# An Antibody on Ribonuclease VapC: A Walk Across the Interface

## The target and its site

Our target was Ribonuclease VapC from Bacteria, the toxin half of a toxin–antitoxin pair. The binder was an antibody Fv, one heavy-chain and one light-chain variable domain. Everything here about structure and binding was computed, not observed in an experiment.

Target sequence: MNKRILVDTSIWVEYFNRPESEYAQRLAEFLEMEAVCVTGIILAELLQGAKTDAEFELLRKNLKVLPLLKESEKTWEKVGKLSFELQRKGTVIPLTDCLIAVLAQENNCQVFTLHNHFTHVPQLEII

Starting binder, heavy-chain then light-chain: VH: QVQLVESGGGLIQPGGSLRLSCAASGFTVSSRRMSWVRQAPGKGLEWVSVIDADDETYYADSVKGRFTISRDNSKNTLYLQMNSLRAEDTAVYYCARVGVIFQAFAYWGQGTLVTVSS VL: QSALTQPPSASGSPGQSVTISCTGTSSDSELLDYLSWYQQHPGKAPKLMIYEVSRRPSGVPDRFSGSKSGNTASLTVSGLQAEDEADYYCSSYRLSEDNYVFGGGTKLTVL

Predicted structure:
Amino acid sequence: MNKRILVDTSIWVEYFNRPESEYAQRLAEFLEMEAVCVTGIILAELLQGAKTDAEFELLRKNLKVLPLLKESEKTWEKVGKLSFELQRKGTVIPLTDCLIAVLAQENNCQVFTLHNHFTHVPQLEII
Amino acid sequence: QVQLVESGGGLIQPGGSLRLSCAASGFTVSSRRMSWVRQAPGKGLEWVSVIDADDETYYADSVKGRFTISRDNSKNTLYLQMNSLRAEDTAVYYCARVGVIFQAFAYWGQGTLVTVSS
Amino acid sequence: QSALTQPPSASGSPGQSVTISCTGTSSDSELLDYLSWYQQHPGKAPKLMIYEVSRRPSGVPDRFSGSKSGNTASLTVSGLQAEDEADYYCSSYRLSEDNYVFGGGTKLTVL
């Protein structure tokens, strides 16, 4: 079974800025395996980081090749529940990261990230 | 490993039609930006056409209106339909895959020869 | 006829460095932003050597390097070896038109 990998913005930034790094090389391998997916929020975060109109358009065109994981009304309820439950345990995670975590759970994805706070999310496979 | 195998080349008279095929393996053709590039005998490389992952197509001016790029995802195959062929279309036609997140031709087939001659 | 101009030939002796140029027109300001280089031996398909001006794909020796200055991109082959004898093409991706162009090619001879 080929598990898909949801790559968050922290890894994508590493890939673009330090292409020789171990993280960048791992992402390149995952891209060639057709294992990588994106979410709308990750796409938006990458696009808003573009410094010029040309960079924005190139990034938009390049990322179109990746499957986009879509949220439903139930996704948003799960995001609210996750954020609520983590807060009661003393953990505050940005709502956008809760969305990424829930979409990974819904799609049985592994999460490739530099952020430690994803370790607080139950039943999430982090690589 | 990525493999691209072109077929369908041959000898055709001016004004004729021919369809080239590019069988892909090691990746899903629908998930990638795919291109045709040609090389006339003894000449340099010339870009012909590209189809992107959302099925938008673009063509070199020299072939617009005569050539159509397409793909059949069930067969994992890229096509080039060539109509109204001219002598100057004589070339080796290469199938190429554009990089996953960069705009260069990362993988190439071995090519198929199209000869347009009376 | 191409918007990218390469010299038709270049040569060097084994162990030397050779630089192949690729010059864009001044009227097409984006032409060198996304430039790539391809190596082609006789009877073979092209092989990607450099993309995005200076990036080297996995498996390409580090003696191949790319750069640009002004309206000219350059491919430098250092430590020249007999197997480097081939045709070399530059190519550009034109973001505004979502299309591609190739230079006319340079035949590199190893003396």
């Amino acid at each position: 079974m080929n598990k898909r990998i949801l790559v968050d913005t922290s890894i994508w930034v590493e890939y673009f800025n330090r292409p020789e790094s171990e993280y960048a090389q791992r992402l390149a391998e995952f891209l060639e395996m057709e294992a990588v997916c994106v979410t709308g929020i990750i796409l938006a975060e990458l696009l808003q980081g573009a410094k010029t109109d040309a960079e924005f358009e190139l990034l938009r065109k390049n990322l179109k090749v990746l499957p986009l994981l879509k949220e439903s009304e139930k996704t948003w309820e799960k995001v609210g529940k996750l954020s609520f439950e983590l807060q009661r345990k003393g953990t505050v995670i940005p709502l956008t990261d809760c969305l990424i975590a829930v979409l990974a759970q819904e799609n049985n994805c592994q999460v490739f990230t530099l952020h430690n706070h994803f370790t607080h999310v139950p039943q999430l496979e982090i690589i | 490993q990525v493999q691209l195998v072109e077929s369908g080349g041959g000898l055709i008279q001016p004004g004729g039609s021919l369809r080239l095929s590019c069988a892909a393996s090691g990746f899903t053709v629908s998930s990638r930006r795919m291109s045709w590039v040609r090389q006339a005998p003894g000449k340099g490389l010339e870009w012909v056409s590209v189809i992107d992952a959302d099925d938008e197509t673009y063509y070199a001016d020299s072939v617009k209106g005569r050539f159509t790029i397409s793909r059949d995802n069930s067969k994992n195959t890229l096509y080039l339909q060539m109509n109204s062929l001219r002598a100057e279309d004589t070339a080796v036609y290469y199938c190429a895959r554009v990089g996953v997140i960069f705009q260069a031709f990362a993988y190439w087939g071995q090519g198929t020869l199209v000869t347009v001659s009376s | 006829q191409s918007a990218l101009t390469q010299p038709p030939s270049a040569s060097g002796s084994p162990g030397q460095s050779v630089t192949i140029s690729c010059t864009g027109t001044s009227s097409d300001s984006e032409l060198l932003d996304y430039l790539s280089w391809y190596q082609q031996h006789p009877g073979k398909a092209p092989k990607l050597m450099i993309y995005e001006v200076s990036r080297r794909p996995s498996g390409v020796p580090d003696r191949f390097s790319g750069s640009k200055s002004g309206n000219t991109a350059s491919l430098t082959v250092s430590g020249l070896q007999a197997e480097d004898e081939a045709d070399y093409y530059c190519s550009s991706y034109r973001l505004s038109e979502d299309n591609y162009v190739f230079g006319g090619g340079t035949k590199l001879t190893v003396l």

Residues are numbered sequentially along each chain. Binder residues carry a chain name; the others belong to the target.

The site was mostly helical, and its chemistry was mixed. W12, Y15, F16, L31, L59 and L63 formed a greasy patch. E32 and E34 supplied negative charge nearby, while R60, K61 and K64 supplied positive charge. L58 offered a smaller hydrophobic spot.

In the starting model, heavy-chain I101 sat on the greasy patch, touching W12, Y15 and L31. Heavy-chain R32 paired with E34, and heavy-chain D54 with K64. On the other side, light-chain Y34, Y93 and L95 covered L58, and light-chain R55 leaned on P19. That was our first baseline.

## Around N62, K61 and L58

We began in CDR-H3 with heavy-chain F102L. Adding F102L to the binder was predicted to make binding weaker. The phenylalanine had only grazed the target's N62, and the leucine made no lasting contact. Meanwhile heavy-chain R33 came close to K61. Two positive charges repel, which may have contributed to the loss. The baseline stayed as it was.

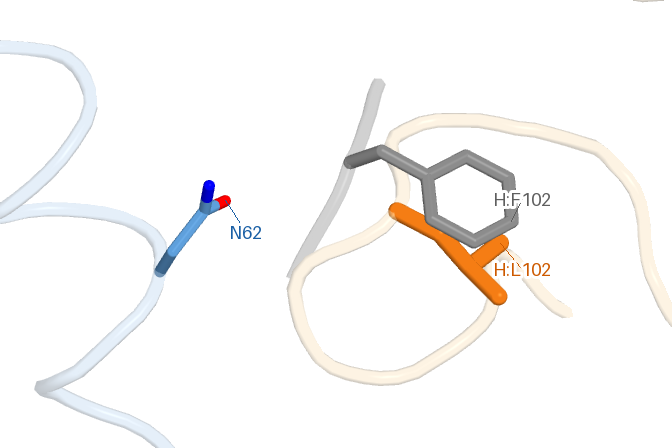
Heavy-chain F102L beside target N62, with the old side chain in gray, the new one in orange and the target residue in blue. Dashes in these pictures mark polar contacts in a single prediction; a bond that most other predictions lack is treated as absent in the text.

The next design carried heavy-chain D52E, in CDR-H2. Under this mutation, interaction with the target was predicted to be disfavoured. D52 had made no steady contact, and E52 lightly touched K61. Heavy-chain R33 also gained a hydrogen bond to N62. Those contacts look no poorer than before, so they don't explain the result. The baseline was again unchanged.

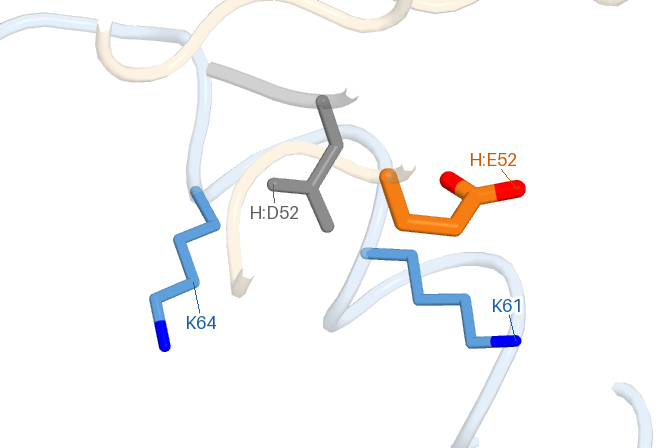
Heavy-chain D52E with target residues K61 and K64.

Then came a pair in the light chain, Y34F + L95A. With the baseline as reference, the pair was predicted to lower affinity for the target by a large margin. F34 still rested on L58, as Y34 had. L95 had covered A54, E57, L58 and K61, while A95 reached only L58. The smaller alanine probably left hydrophobic surface uncovered, though the two mutations were not separated. We kept the baseline.

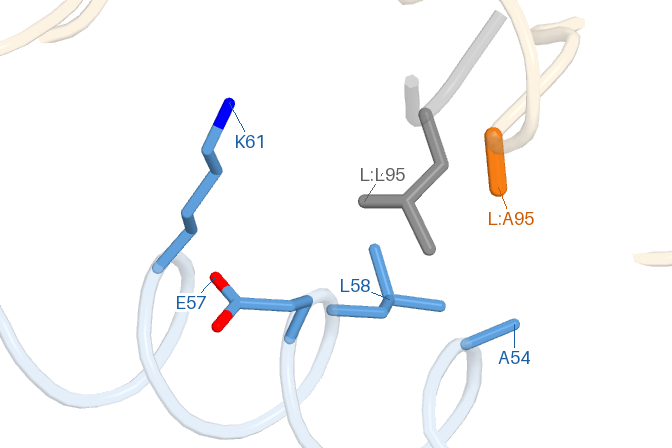
Light-chain L95A with target residues A54, E57, L58 and K61.

Back at heavy-chain position 102, the next mutation was F102M. For this variant, predicted binding affinity improved. M102 itself made no steady contact, just like the leucine tried earlier. Around it, heavy-chain A53 settled against K61, and the backbone of heavy-chain I101 hydrogen-bonded to Y15. Less helpfully, heavy-chain D54 came near E57, which has the same charge. Why methionine should do better than leucine is not clear from the contacts. F102M was carried forward into the new baseline.

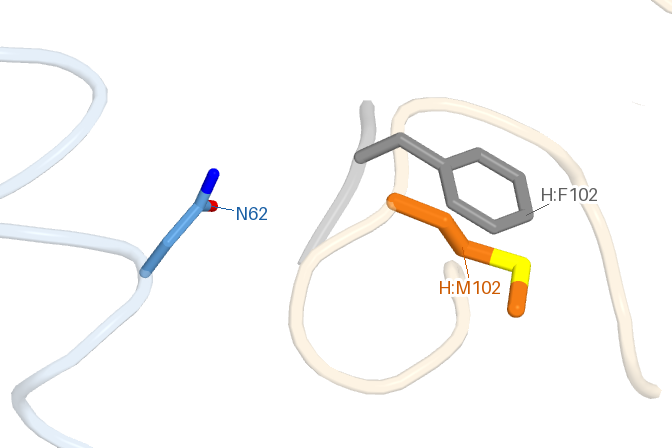
Heavy-chain F102M beside target N62.

## The Y15 and P19 edge, and the lysines

The next design joined heavy-chain S31K + light-chain R55Y. The double variant was predicted to bind the target worse. At position 31, serine and lysine alike only brushed K64 and V65. At position 55, arginine and tyrosine alike rested on Y15 and P19, and the side chain of each hydrogen-bonded to the backbone of Y15. With the contacts so well matched, the model gave no visible reason for the drop, nor could we say which mutation mattered. The baseline stood.

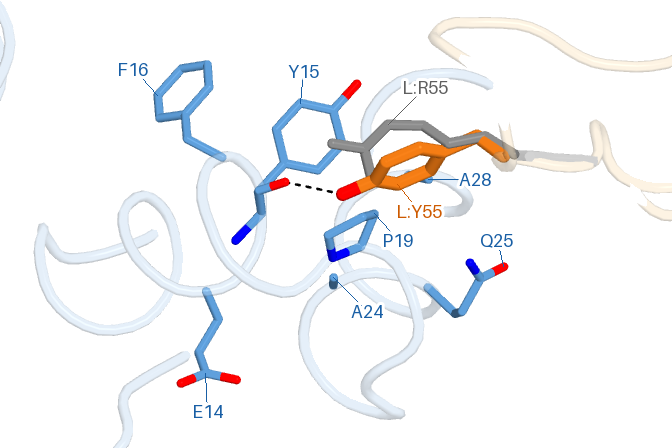
Light-chain R55Y with target residues E14, Y15, F16, P19, A24, Q25 and A28.

Heavy-chain D52E returned, now together with light-chain Y93N. Adding the pair to the binder was predicted to make binding much weaker. In this baseline D52 lay against K61 and formed a salt bridge with it; E52 kept the touch but lost the salt bridge. Y93 had rested on L58, and N93 made no steady contact. Asparagine is smaller and more polar than tyrosine, so it was probably a poorer partner for a leucine. Either mutation could have carried the cost. Neither was kept.

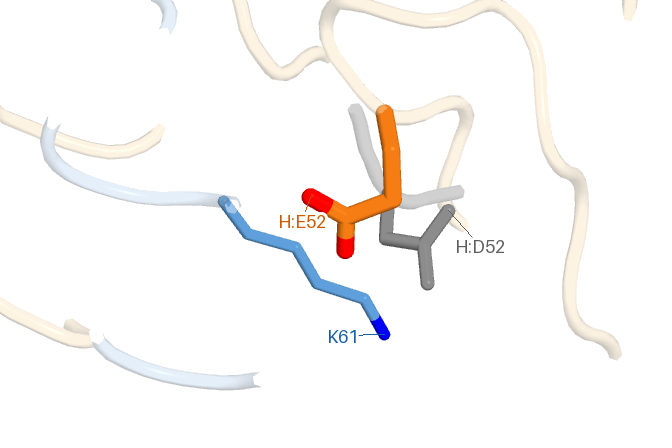
Heavy-chain D52E beside target K61.

Light-chain R55Y was then tested alone. Under this mutation, interaction with the target was predicted to be strongly disfavoured. R55 had held the backbone of Y15 and leaned on Y15 and P19. For Y55, the modelling did not settle on a trustworthy placement, so its contacts can't be read. What we can say is that R55Y was costly without S31K beside it. R55 remained in the baseline.

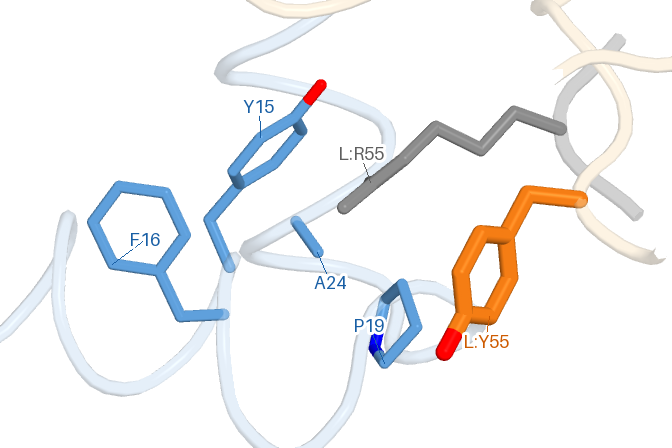
Light-chain R55Y with target residues Y15, F16, P19 and A24.

## E34, the greasy patch and L58

Next came heavy-chain R32Y + light-chain S54P. With the baseline as reference, this pair was predicted to keep affinity for the target about level. R32 had formed a salt bridge with E34; Y32 made a hydrogen bond to it instead, and both touched V65. S54 had just met E20, whereas P54 rested on P19 and E20. The new light-chain contact may have offset the lost charge pairing, but the mutations were not tested apart. The pair was not carried forward.

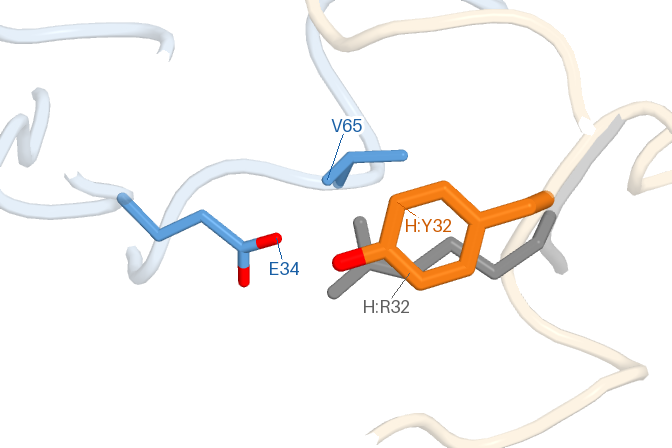
Heavy-chain R32Y with target residues E34 and V65.

The following mutation was heavy-chain I101D. For this variant, predicted binding affinity declined. I101 had been nestled among W12, Y15, L31, N62 and L63. D101 hydrogen-bonded to Y15 and N62 but gave up the hydrophobic contacts. A charged side chain is a poor match for a greasy patch, and the new hydrogen bonds probably did not repay that. The baseline kept I101.

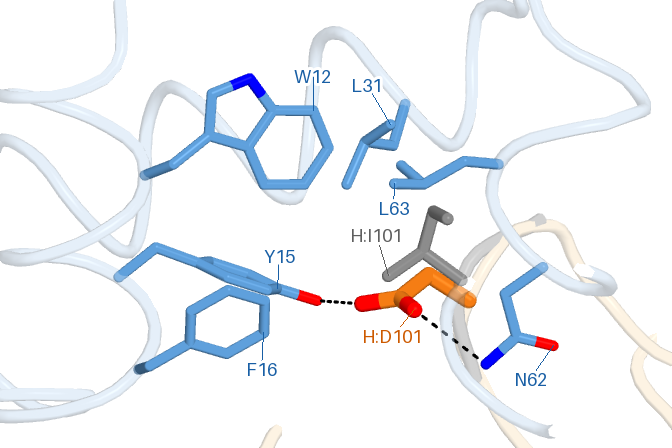
Heavy-chain I101D with target residues W12, Y15, F16, L31, N62 and L63.

We moved to the light chain with Y34V. This variant was predicted to bind the target worse. V34 still touched L58, but the whole pose shifted. Heavy-chain D52 and A53 came away from K61, and heavy-chain R32 from V65. There were gains too, including a salt bridge from heavy-chain R97 to E32. Valine is smaller than tyrosine and has no ring, so it may have covered L58 less well. Y34 stayed in the baseline.

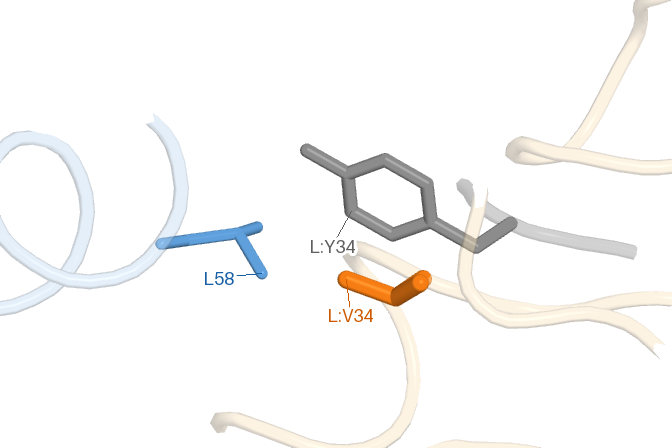
Light-chain Y34V beside target L58.

Then two CDR-H1 and CDR-L1 mutations arrived together, heavy-chain R33W + light-chain E30G. Adding them to the binder was predicted to make binding tighter. R33 had made no steady contact, while W33 lay across L58 and K61. Position 30 touched nothing steadily before or after. The contacts point towards tryptophan, whose broad, uncharged surface suits L58 and avoids placing a positive charge by K61. Still, the two were never separated. Both entered the new baseline.

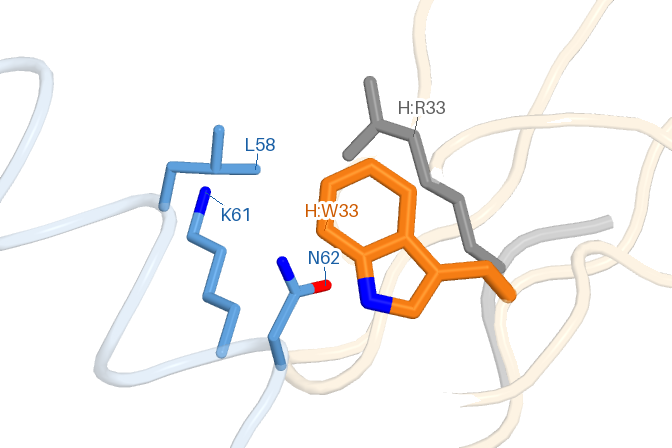
Heavy-chain R33W with target residues L58, K61 and N62.

## CDR-H3 and the E32 side

Within CDR-H3, the next design paired heavy-chain V100G + heavy-chain Y107E. Under these mutations, interaction with the target was predicted to be strongly disfavoured. V100 had rested on E34, but G100 only skimmed N62. Y107 had brushed E32, and E107 made no steady contact. Heavy-chain I101 also lost its touch on L63. Glycine has no side chain to offer, and glutamate near E32 brings like charges together; either could have hurt, and the pair doesn't tell us which. The baseline was unchanged.

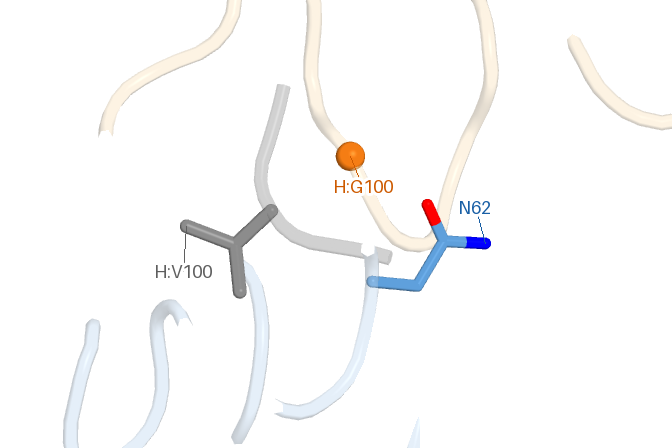
Heavy-chain V100G beside target N62, with the old binder laid onto the new pose.

One position earlier came heavy-chain G99R. With the baseline as reference, it was predicted to lower affinity for the target by a large margin. G99 had made no steady contact. R99 hydrogen-bonded to the backbone of A28 and lay against E32, yet heavy-chain V100 left E34 and heavy-chain I101 left L63. One possible reading is that so large a side chain displaced its neighbours, at more cost than its own contacts repaid. G99 was retained.

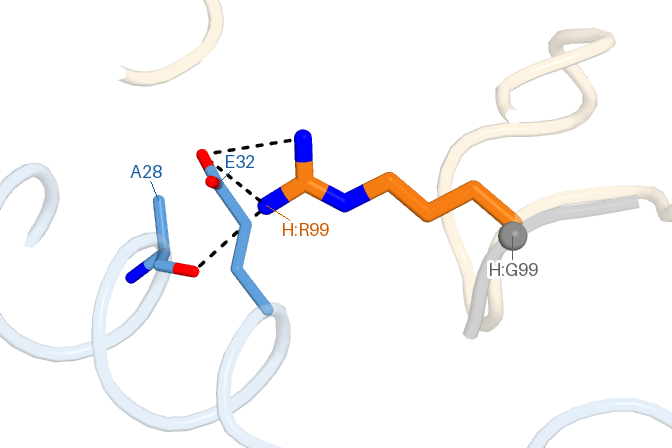
Heavy-chain G99R with target residues A28 and E32.

Heavy-chain position 101 came up again, this time as I101F. For this variant, predicted binding affinity improved. F101 kept the contacts with W12, Y15, L31, N62 and L63 and added F16 and L59. Its backbone hydrogen-bonded to Y15 and N62. A few contacts went elsewhere, among them heavy-chain D54 against K61. The larger aromatic side chain probably filled the greasy patch better. I101F became part of the new baseline.

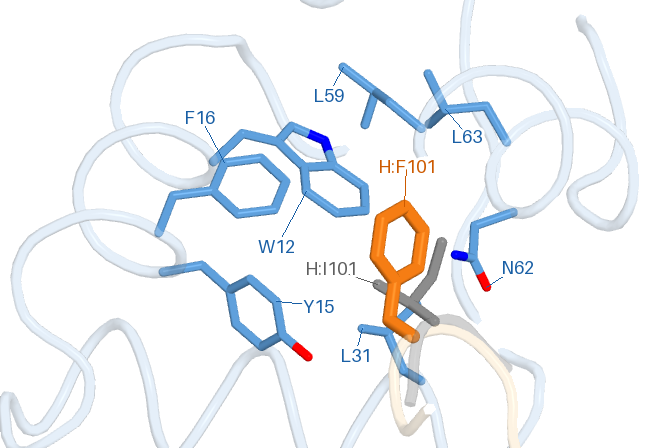
Heavy-chain I101F with target residues W12, Y15, F16, L31, L59, N62 and L63.

Heavy-chain S31K was now tried by itself. The variant was predicted to bind the target about as well as the baseline. S31 had skimmed V65, and K31 skimmed V65 and K64. With so little contact on either side, there was probably little to win or lose. The baseline kept its serine.

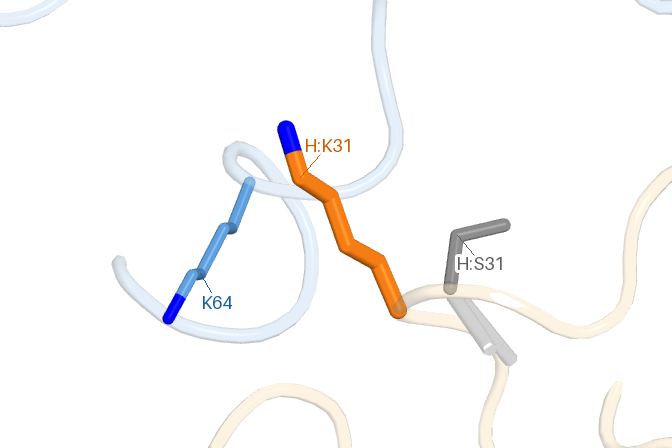
Heavy-chain S31K beside target K64.

Heavy-chain G99R was repeated, now alongside F101. Adding it to the binder was predicted to make binding much weaker. R99 again lay against E32, an oppositely charged residue, and heavy-chain V100 moved onto N62. But F101 lost its contact with L59. As before, crowding by the bulky arginine is a plausible cause, not a demonstrated one. G99 stayed.

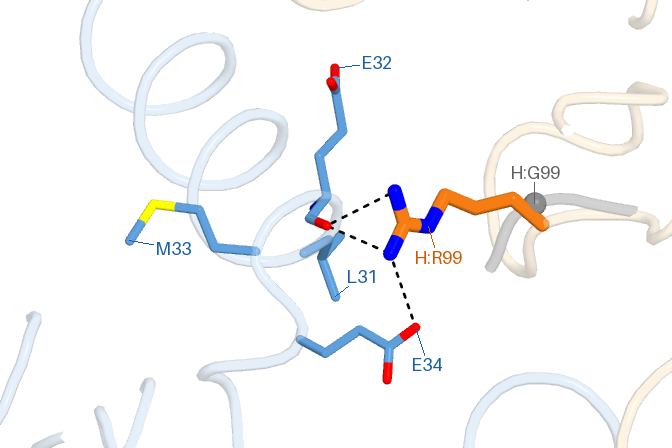
Heavy-chain G99R with target residues L31, E32, M33 and E34.

The closing mutation was light-chain S58K. Under it, interaction with the target was predicted to be essentially unaffected. S58 had hydrogen-bonded to E32 through both its backbone and its side chain; K58 kept only the backbone bond. Lysine's positive charge near E32 may have made up for the missing one. S58K was not carried forward.

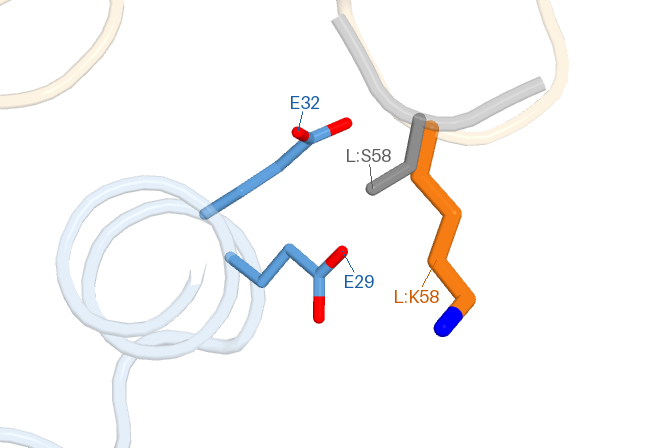
Light-chain S58K with target residues E29 and E32.

## The complex as a whole

The overall best was therefore the baseline reached with I101F. It differed from the start by heavy-chain R33W, I101F and F102M, and light-chain E30G. Its predicted binding was far better than the starting design's.

In the model, F101 filled the greasy patch, W33 covered L58 and K61, and M102 now rested on E32. Heavy-chain D52 and E56 formed salt bridges with K61, and D54 with R60 and K64. Heavy-chain R32 and R97 did the same with E34.

Final binder, heavy-chain then light-chain: VH: QVQLVESGGGLIQPGGSLRLSCAASGFTVSSRWMSWVRQAPGKGLEWVSVIDADDETYYADSVKGRFTISRDNSKNTLYLQMNSLRAEDTAVYYCARVGVFMQAFAYWGQGTLVTVSS VL: QSALTQPPSASGSPGQSVTISCTGTSSDSGLLDYLSWYQQHPGKAPKLMIYEVSRRPSGVPDRFSGSKSGNTASLTVSGLQAEDEADYYCSSYRLSEDNYVFGGGTKLTVL

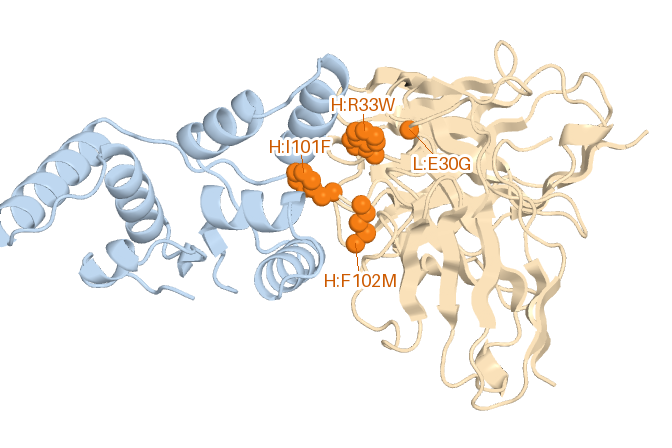
The whole final complex, with the target in pale blue, the binder in pale orange and the side chains that differ from the start as orange spheres.

## What this target wants from a binder

The predictions favour a large hydrophobic side chain at heavy-chain 101, against W12, Y15, L31 and L63. Phenylalanine did better than isoleucine, and aspartate did worse. At heavy-chain 102 they favour methionine over phenylalanine or leucine, for reasons the contacts leave open.

Over L58 and K61, they favour tryptophan at heavy-chain 33, with the caution that it arrived with light-chain E30G. They also favour tyrosine over valine at light-chain 34. Light-chain L95 and Y93 look worth keeping, though each was changed only alongside another residue.

For the lysines, the predictions favour aspartate at heavy-chain 52; glutamate did worse alone, and much worse alongside Y93N. At the Y15 and P19 edge, they favour arginine at light-chain 55, since tyrosine fared worse both times.

In CDR-H3, they favour glycine at heavy-chain 99 and warn against arginine there, even with E32 close by. V100 and Y107 are best left together until someone separates them. Heavy-chain 31 and light-chain 58 tolerated serine or lysine, and the R32Y + S54P pair was tolerated as well.

In short, the predictions favour filling the greasy patch, covering L58, and setting acids against the lysines and arginines against E34. They advise against putting charge into the greasy patch or bulk at heavy-chain 99.